# Fitting an antibody to the helices and loops of Metev_0115

How does an antibody hold a surface where oily side chains lie among acidic ones and exposed backbone? Covering the oily parts also risks stripping water from polar groups, which then need new partners. That is the problem posed by this site on the UPF0235 protein Metev_0115, from Methanosarcinaceae.

The target sequence: MSLEDAVRKSDNLVVIDISVTPNSKTINVPDNYNQWRNRIEVKLTQKAESGKANNQLIENFSEFFGVNKSSIKITSGEKSSQKSVSVKGLSYDDAVSILKSGLNDLNDL

The starting antibody Fv: VH: QVQLVQSGSELKKPGASVKVSCKASGYDFTDYYLHWVRQAPGQGLEWMGWINPILGRPTYADDFKGRFVFSLDTSVSTAYLQISSLKAEDTAVYYCARSSIKYRLIPYWGQGTLVTVSS VL: DIVMTQSPLSLPVTPGEPASISCKSSQSENEYFYDDRNLAWYLQKPGQSPQLLIYWASKRKSGVPDRFSGSGSGTDFTLKISRVEAEDVGVYYCKQSYFGLAFGQGTKLEIK

Co-folded model of the target and the binder:
């Protein structure tokens, strides 16, 4: 399994399968690719028991991809650590490229 | 090797427009964000915003929403800053700079373009 | 918007003596500040473009002398130069990149 398999094209958007670790000491979006779960790992600081964690997730994906928050929705697993997020205005190839670049960000140094 | 080469200095009158170019080489132009940073004479660095070359979508810092427009021509790996309705206070050096996507580290900067706006 | 406040803004130093520059974030709350990966330091030498000096609050970029060190977490960060040399003259900027991007006002280091 590879990172490409955690991303799917659906109609006019992409869907990204993620695994959320809430109540972390740091925010990290994206944190890693988990090949066992075939999911992009994400760390959030908000607790899982509120819509605050889901809002934090949307805000950080909006910042990471450089898209409006309105382009991002949680499409499954709203109350689960294993979620799916849809992003409008992003092709499959662009999503994969941006995720790979973000997870390899220090290659510049 | 990564290079960002900017267009030459400009002398303009108030009310005119200017377009500064930034030609990138030595890397895949679409793998990194491109930033514009202003530095007025004797002043500090001011982040103006960035443009994502994959999406072609600019993001502007609050103070730069309006007369400042970022654009790209990916066929020649070039970014542009256009400033309309120039004012004397727009006199500054304008830098383009390349960042990584996640931590937005900026090890590569253009040489800067001086824009002077004077009657 | 996050504002980064540096002090001092002017720093005259005798060669061979230490220098210390403070950078404080206007962000006042919680877990953001335990992720130092979004704080970097830049040096702009006279007549030059800025150059990356320290990333992740404390990691030196390749080629940066070990007399430079960064530290801090949360809202408070410090750049130290253990012994200032003539080549260290210039303006030092901290930069946050957690949300958008913001530079501090700059600290001008000069030789007395």
């Amino acid at each position: 399994m590879s990172l490409e398999d955690a991303v799917r094209k659906s109609d006019n958007l992409v869907v990204i399968d993620i695994s959320v670790t809430p109540n972390s000491k740091t925010i990290n979006v994206p944190d890693n690719y988990n090949q066992w779960r075939n999911r992009i790992e994400v760390k959030l600081t908000q607790k899982a028991e509120s819509g605050k964690a889901n809002n934090q997730l949307i805000e950080n994906f909006s910042e990471f991809f450089g898209v409006n928050k309105s382009s991002i929705k949680i499409t499954s697993g709203e109350k689960s650590s294993q979620k799916s997020v849809s992003v409008k205005g992003l092709s499959y190839d662009d999503a994969v490229s941006i995720l790979k670049s973000g997870l390899n960000d220090l290659n510049d140094l | 090797q990564v290079q960002l080469v900017q267009s030459g200095s400009e002398l303009k009158k108030p009310g005119a427009s200017v377009k500064v170019s930034c030609k990138a080489s030595g890397y895949d132009f679409t793998d990194y964000y491109l930033h514009w940073v202003r530095q007025a004479p004797g002043q500090g660095l001011e982040w103006m915003g960035w443009i994502n070359p994959i999406l072609g979508r600019p993001t502007y810092a609050d103070d730069f929403k309006g007369r400042f427009v970022f654009s790209l021509d990916t066929s020649v790996s070039t970014a542009y800053l256009q400033i309309s309705s120039l004012k004397a206070e727009d006199t500054a050096v304008y830098y383009c700079a390349r960042s990584s996507i996640k931590y937005r580290l900026i090890p590569y900067w253009g040489q800067g373009t001086l824009v002077t706006v004077s009657s | 918007d996050i504002v980064m406040t540096q002090s001092p803004l002017s720093l005259p130093v005798t060669p061979g003596e230490p220098a210390s520059i403070s950078c404080k974030s206007s962000q006042s709350e919680n877990e953001y500040f335990y992720d130092d990966r979004n704080l970097a330091w830049y040096l702009q030498k006279p007549g030059q473009s800025p150059q990356l000096l320290i990333y992740w609050a404390s990691k030196r970029k390749s080629g940066v002398p070990d007399r430079f060190s960064g530290s801090g977490s949360g809202t408070d960060f410090t750049l130290k130069i253990s012994r200032v040399e003539a080549e260290d003259v210039g303006v030092y900027y901290c930069k946050q990149s957690y949300f958008g991007l913001a530079f501090g006002q700059g600290t001008k280091l000069e030789i007395k």

Every structure and binding effect here is inferred by computation, and none is observed in an experiment. Heavy-chain residues carry H:, light-chain residues carry L:, and target residues have no prefix. Numbering runs sequentially along each chain. Each round is compared with the working design, the best so far.

## The heavy-chain loops and the light-chain edge

What is the likely effect of H:D31→V/H:S100→T, in CDR-H1 and CDR-H3? A predicted gain in binding, and both enter the working design. Valine grazes S97 and S101, as aspartate did, and also reaches I98. Threonine keeps serine's hydrogen bond to D105 and adds packing against D108. Nearby, H:Y33 and H:N52 gain hydrogen bonds to the G66 backbone. Removing a charge beside I98 plausibly helps, but we cannot divide the credit.

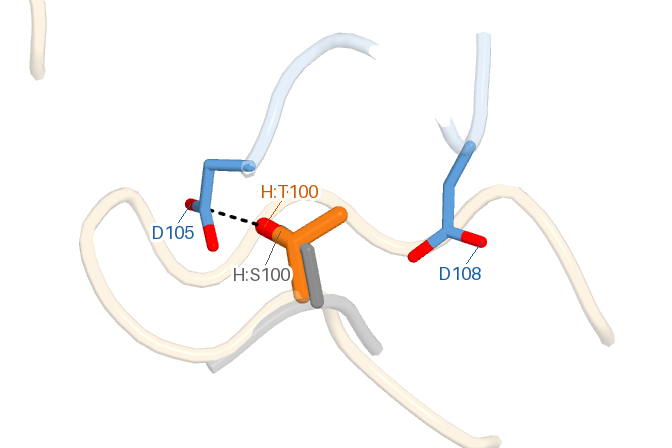
H:S100→T beside D105 and D108, with the old side chain gray, the new one orange and target residues blue. Throughout, dashed lines are the polar contacts of just the one model drawn; the discussion ignores those that don't recur across predictions.

Should we expect L:F33→V, in CDR-L1, to leave binding intact or change it? Leave it intact, the prediction says, so the working design keeps phenylalanine. The ring rests on I27, whereas valine only brushes K25, T26 and T45. That ring contact apparently contributes little.

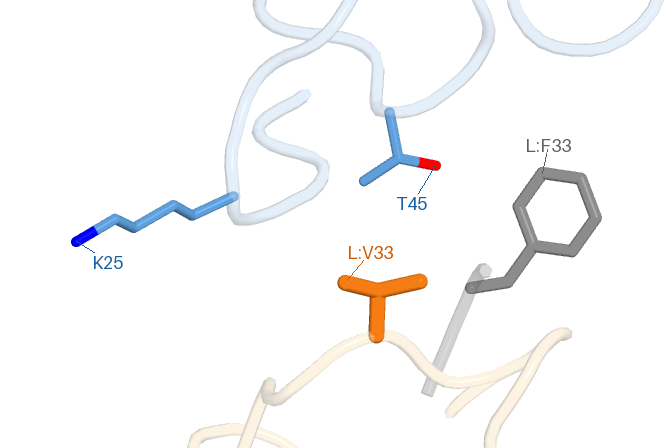
L:F33→V near K25 and T45, with the old binder overlaid on the new pose.

Does the antibody bind better with H:N52→R, in CDR-H2? Yes, in the model, and we keep it. Asparagine hydrogen-bonds to the backbone of F65 and G66. Arginine bonds to that of F64 and F65 and also lies against I98. Backbone carbonyls at a helix end welcome hydrogen-bond donors, and arginine probably suits the spot by offering these on a long stem that can pack.

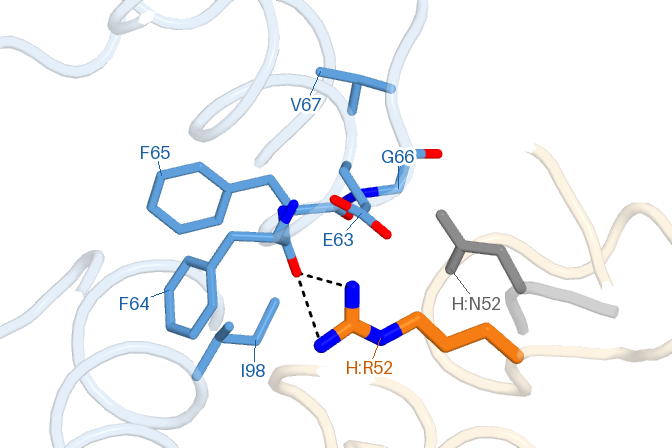
H:N52→R among F64, F65, G66 and I98.

## Aromatic side chains across the interface

What does H:I54→A/L:Y32→G/L:F33→G, in CDR-H2 and CDR-L1, do to affinity? It leaves predicted affinity about where it was, and none is kept. Alanine holds on to D94 but gives up I98. The light-chain rings, now modelled along the helix from N55 to E63, give way to glycines that hardly touch it, and the tyrosine's hydrogen bonds vanish. The contacts do not explain why so much can go at so little cost.

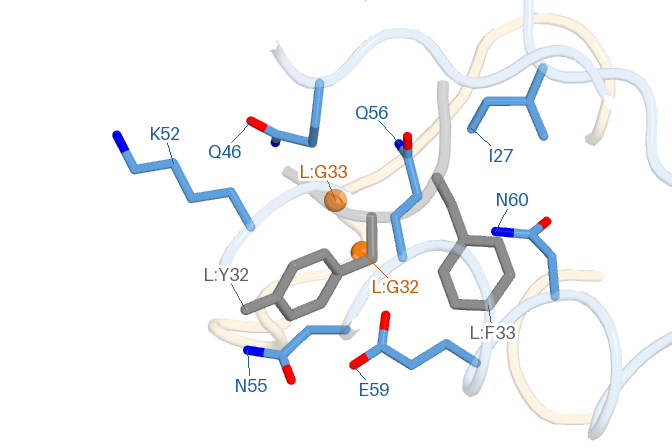
L:Y32→G/L:F33→G beside N55, Q56, E59 and N60.

What is the likely effect of H:Y32→S/L:E31→K/L:R37→L, in CDR-H1 and CDR-L1? A predicted loss, so all are set aside. Serine abandons the tyrosine's packing on S101 and D105. Lysine loses the backbone hydrogen bond that glutamate made to Q46, while leucine keeps arginine's contact with T26 and adds I27. Either the missing ring or a positive charge near the target's K52 could be responsible.

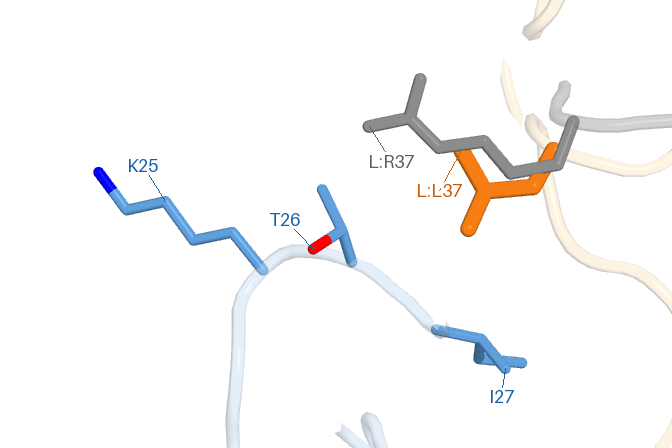
L:R37→L next to K25, T26 and I27.

Would H:L55→R/H:Y103→Q, in CDR-H2 and CDR-H3, preserve binding or shift it? Computed binding is roughly preserved, and the working design stands. Arginine trades leucine's packing on G66 for a hydrogen bond to the G89 backbone. Glutamine loses tyrosine's bond to the I27 backbone and its packing on L106. New bonds from H:R98 and H:Y108 to D108 may compensate.

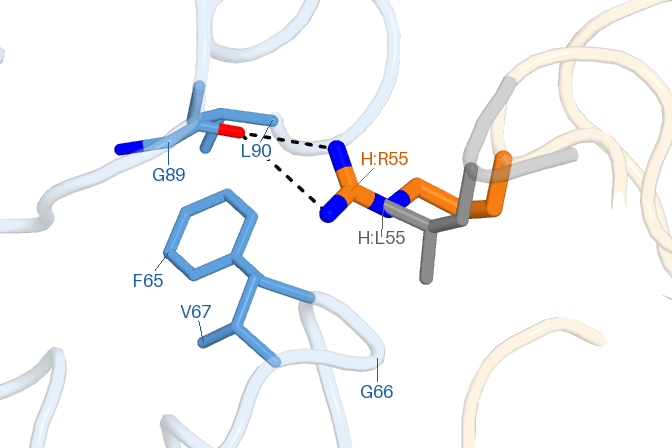
H:L55→R near G66, V67 and G89.

## The heavy chain around F64 and G66

Is binding better with H:I101→P, in CDR-H3? No, it is predicted to be worse, and isoleucine stays. It packs against F64, S101 and G102, and its backbone hydrogen-bonds to D105. Proline retains only S101. Lacking an amide hydrogen, it cannot donate that bond, and it may distort the loop too, since H:Y103 lets go of I27 and L106.

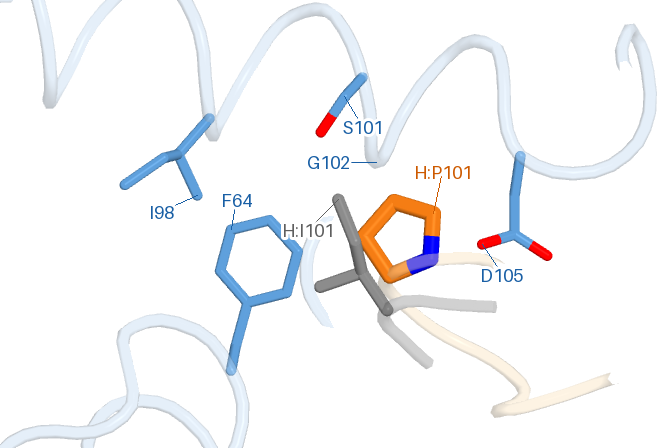
H:I101→P among F64, S101, G102 and D105.

What happens to affinity with H:Y33→F, in CDR-H1? The model raises it, and phenylalanine joins the working design. Tyrosine's hydroxyl bonds to the E63 backbone, while the plain ring settles against G66. Why might giving up a hydrogen bond help? A buried hydroxyl must repay the cost of leaving water, and perhaps this one does not. Glycine, with no side chain, also lets a ring come close.

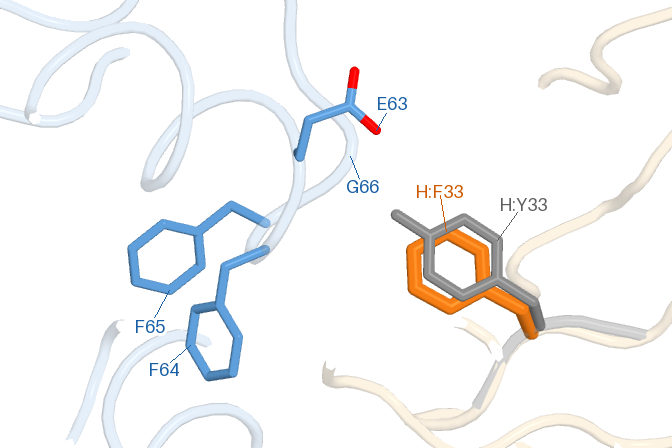
H:Y33→F beside E63, F64, F65 and G66.

What should we expect from H:L55→R on its own? A likely loss in binding, so leucine remains. Arginine keeps the contact with V67 and again bonds to the G89 backbone, but it leaves G66, and H:Y103 loses its bond to N28. The earlier pairing was neutral, so the cost seems to depend on context, and in neither case does reaching G89 bring a predicted gain.

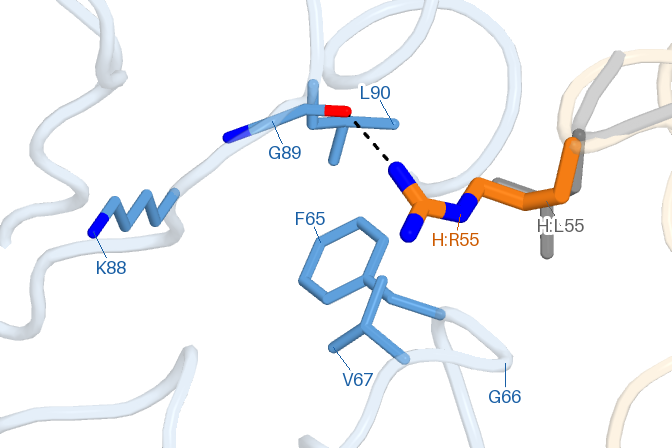
H:L55→R with G66, V67, K88 and G89.

Will H:T30→R/H:I54→V/L:Y34→D, in CDR-H1, CDR-H2 and CDR-L1, change binding? It is predicted to change it for the better, and all are carried forward. Arginine forms a salt bridge with D94, where threonine made no lasting contact. Valine stays on D94 but releases I98. Aspartate packs against I27 and hydrogen-bonds to its backbone, where tyrosine only grazed it. L:E31 also gains a salt bridge with K52. The new polar pairings are plausible causes, though none is tested alone.

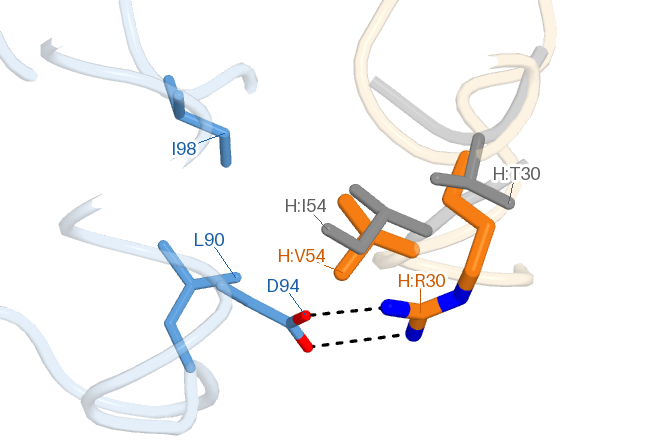
H:T30→R/H:I54→V near L90, D94 and I98.

## CDR-H3 and the surrounding rings

Does H:R52→Y/H:Y103→F, in CDR-H2 and CDR-H3, improve binding? No, the prediction is about the same, and neither is adopted. Tyrosine keeps arginine's bond to the F65 backbone, loses F64 and I98, and packs on G66. Phenylalanine still covers L106 but cannot hydrogen-bond to I27 or N28. The hydroxyl of H:Y103 thus looks dispensable in this combination.

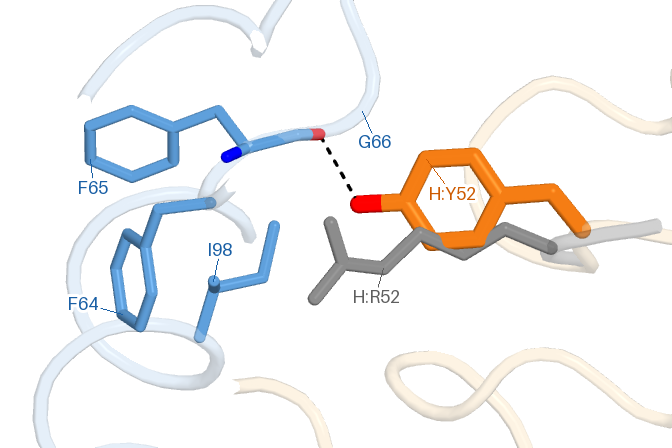
H:R52→Y among F64, F65, G66 and I98.

How does H:P107→F/L:F33→R, in CDR-H3 and CDR-L1, affect affinity? It lowers the computed affinity, and both are dropped. H:F107 touches L109, as proline did. L:R33 still lies along E59 and E63, adding a hydrogen bond to N60 and a salt bridge with E63. Those contacts look attractive and do not explain the result. Replacing proline may unsettle CDR-H3, where H:K102 loses V29 and H:Y103 loses N28.

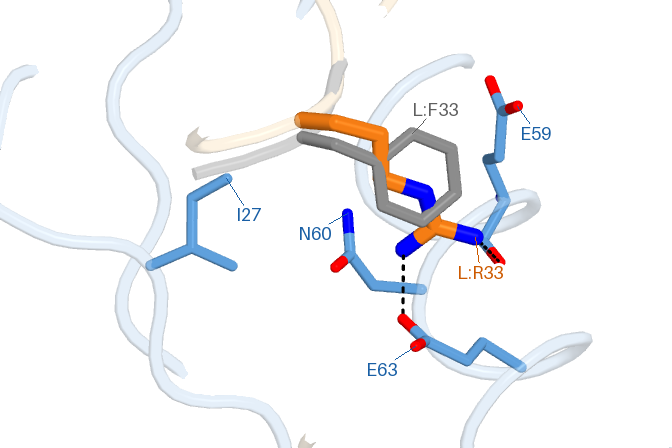
L:F33→R beside E59, N60 and E63.

What is the likely result of H:Y32→A/L:Y55→V, in CDR-H1 and the light-chain framework? Weaker predicted binding, so both tyrosines stay. Alanine cannot reach S101 and D105, and valine falls short of L109. Both rounds that shrink H:Y32 fare worse, which suggests its ring matters, although other substitutions accompany it each time.

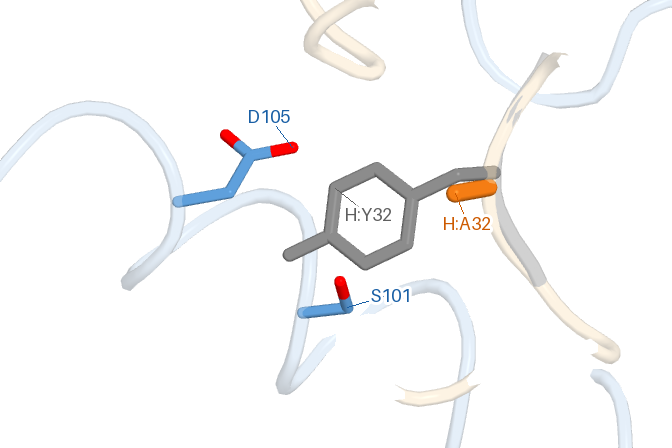
H:Y32→A opposite S101 and D105.

Should H:F33→H/H:K102→N/H:Y103→N, in CDR-H1 and CDR-H3, leave binding intact or alter it? The model makes it far worse, and the working design is unchanged. Histidine only skims G66, on which phenylalanine packed. Lysine had stretched across V29, P30 and F64, bonding to N28 and the P30 backbone, whereas asparagine merely brushes E63 and F64. H:N103 loses the tyrosine's hold on I27, N28 and L106. Short polar side chains probably cannot fill this space, though the blame cannot be assigned to any one.

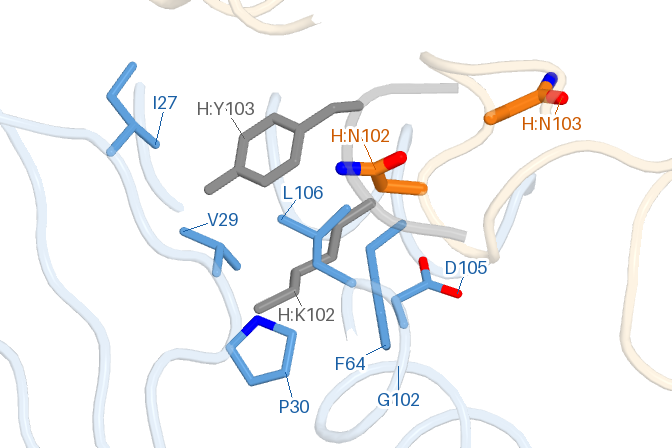
H:K102→N/H:Y103→N near I27, V29, P30, F64 and L106.

## From the D94 helix across to K52

Do we get better binding with H:V54→A, in CDR-H2? No, the computed binding is much the same, and valine is retained. Both side chains touch D94. Together with the earlier alanine, this suggests that the position needs little bulk.

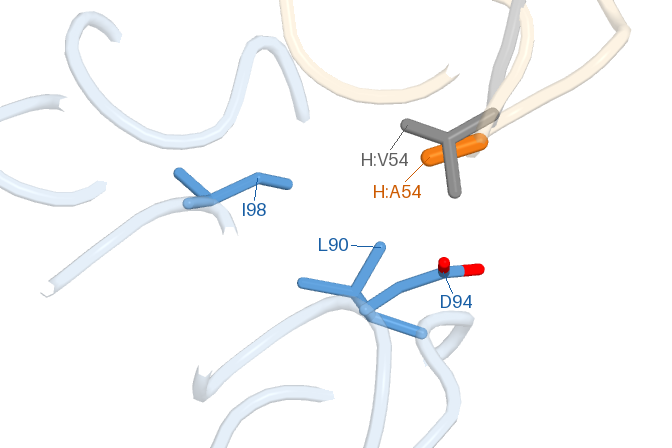
H:V54→A near L90, D94 and I98.

What does H:V31→L/H:R52→Y, in CDR-H1 and CDR-H2, do to affinity? Little, by prediction, so neither is kept. Leucine maintains valine's contact with S97 but loses I98. Tyrosine again bonds to the F65 backbone and packs on F65 and G66, giving up F64 and I98. A large hydrogen-bond donor seems to serve at H:52 even without a charge.

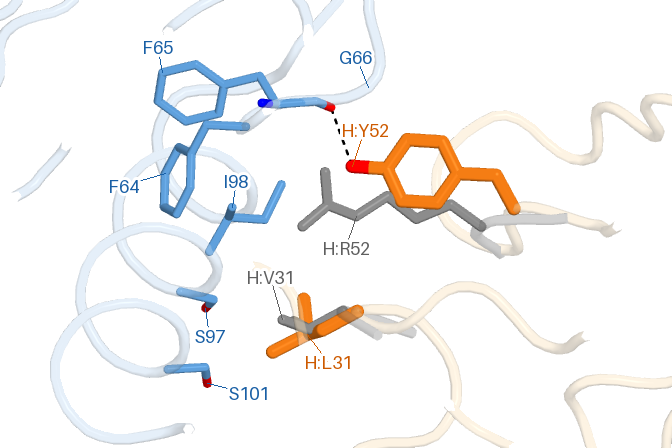
H:V31→L/H:R52→Y among F65, G66, S97 and I98.

What is the likely effect of H:K102→P, in CDR-H3? A loss in modelled binding, and lysine stays. Proline touches G102 and D105 but gives up the bonds to N28 and P30 and the packing on V29, P30 and F64. This isolates the position, and agrees with the asparagine round: lysine's reach, with a donor at its tip, appears to matter. Proline's rigidity may add to the cost.

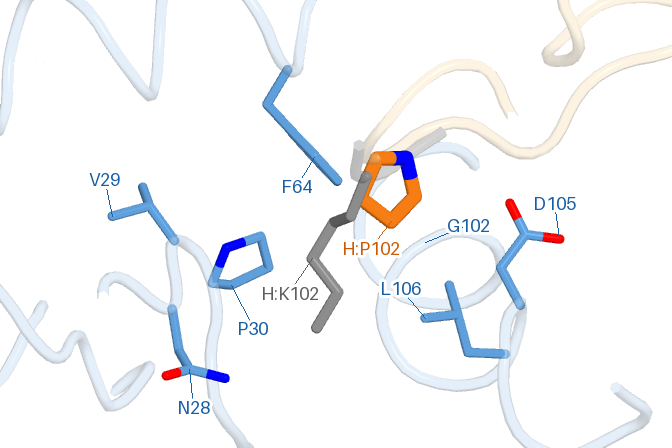
H:K102→P among N28, V29, P30, F64 and D105.

Should we expect L:E31→A, in CDR-L1, to preserve binding or change it? It is predicted to preserve it, and the working design keeps glutamate. Alanine loses the packing and salt bridge with K52, but the backbone hydrogen bonds to Q46 and Q56 survive. The salt bridge is apparently worth little, perhaps because water competes for both charges.

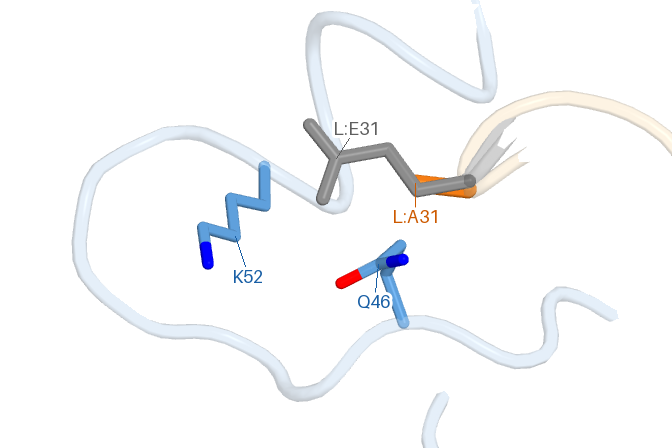
L:E31→A near Q46 and K52.

## The interface as a whole

The best design carries H:T30→R/H:D31→V/H:Y33→F/H:N52→R/H:I54→V/H:S100→T/L:Y34→D. It is predicted to bind far better than the starting antibody, with a confidently modelled interface.

Its sequence: VH: QVQLVQSGSELKKPGASVKVSCKASGYDFRVYFLHWVRQAPGQGLEWMGWIRPVLGRPTYADDFKGRFVFSLDTSVSTAYLQISSLKAEDTAVYYCARSTIKYRLIPYWGQGTLVTVSS VL: DIVMTQSPLSLPVTPGEPASISCKSSQSENEYFDDDRNLAWYLQKPGQSPQLLIYWASKRKSGVPDRFSGSGSGTDFTLKISRVEAEDVGVYYCKQSYFGLAFGQGTKLEIK

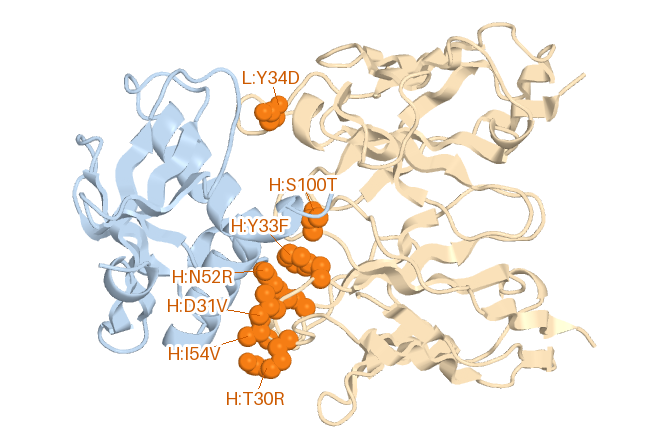
The whole final complex, with the target pale blue, the binder pale orange and side chains that differ from the start as orange spheres.

So what does this target want? The predictions favor a CDR-H3 with a branched hydrophobic side chain at H:101, against F64 and with its backbone free to bond to D105, and a long donor such as lysine at H:102, reaching N28 and P30. Around G66 they favor phenylalanine at H:33, leucine at H:55 and a large donor at H:52 for the exposed target backbone.

With less certainty, because the substitutions come in groups, they favor a ring at H:32 over S101 and D105, a hydrophobic residue at H:31, threonine at H:100, arginine at H:30 opposite D94 and aspartate at L:34 beside I27. H:54 and L:31 tolerate alanine, and the CDR-L1 rings at L:32 and L:33 seem to add little.

The predictions argue against proline at H:101 or H:102, against shortening H:102 and H:103 together while making H:33 polar, and against arginine alone at H:55. Nor do they reward every extra hydrogen bond or salt bridge. They tend to favor side chains that fit closely while supplying the target's backbone with partners.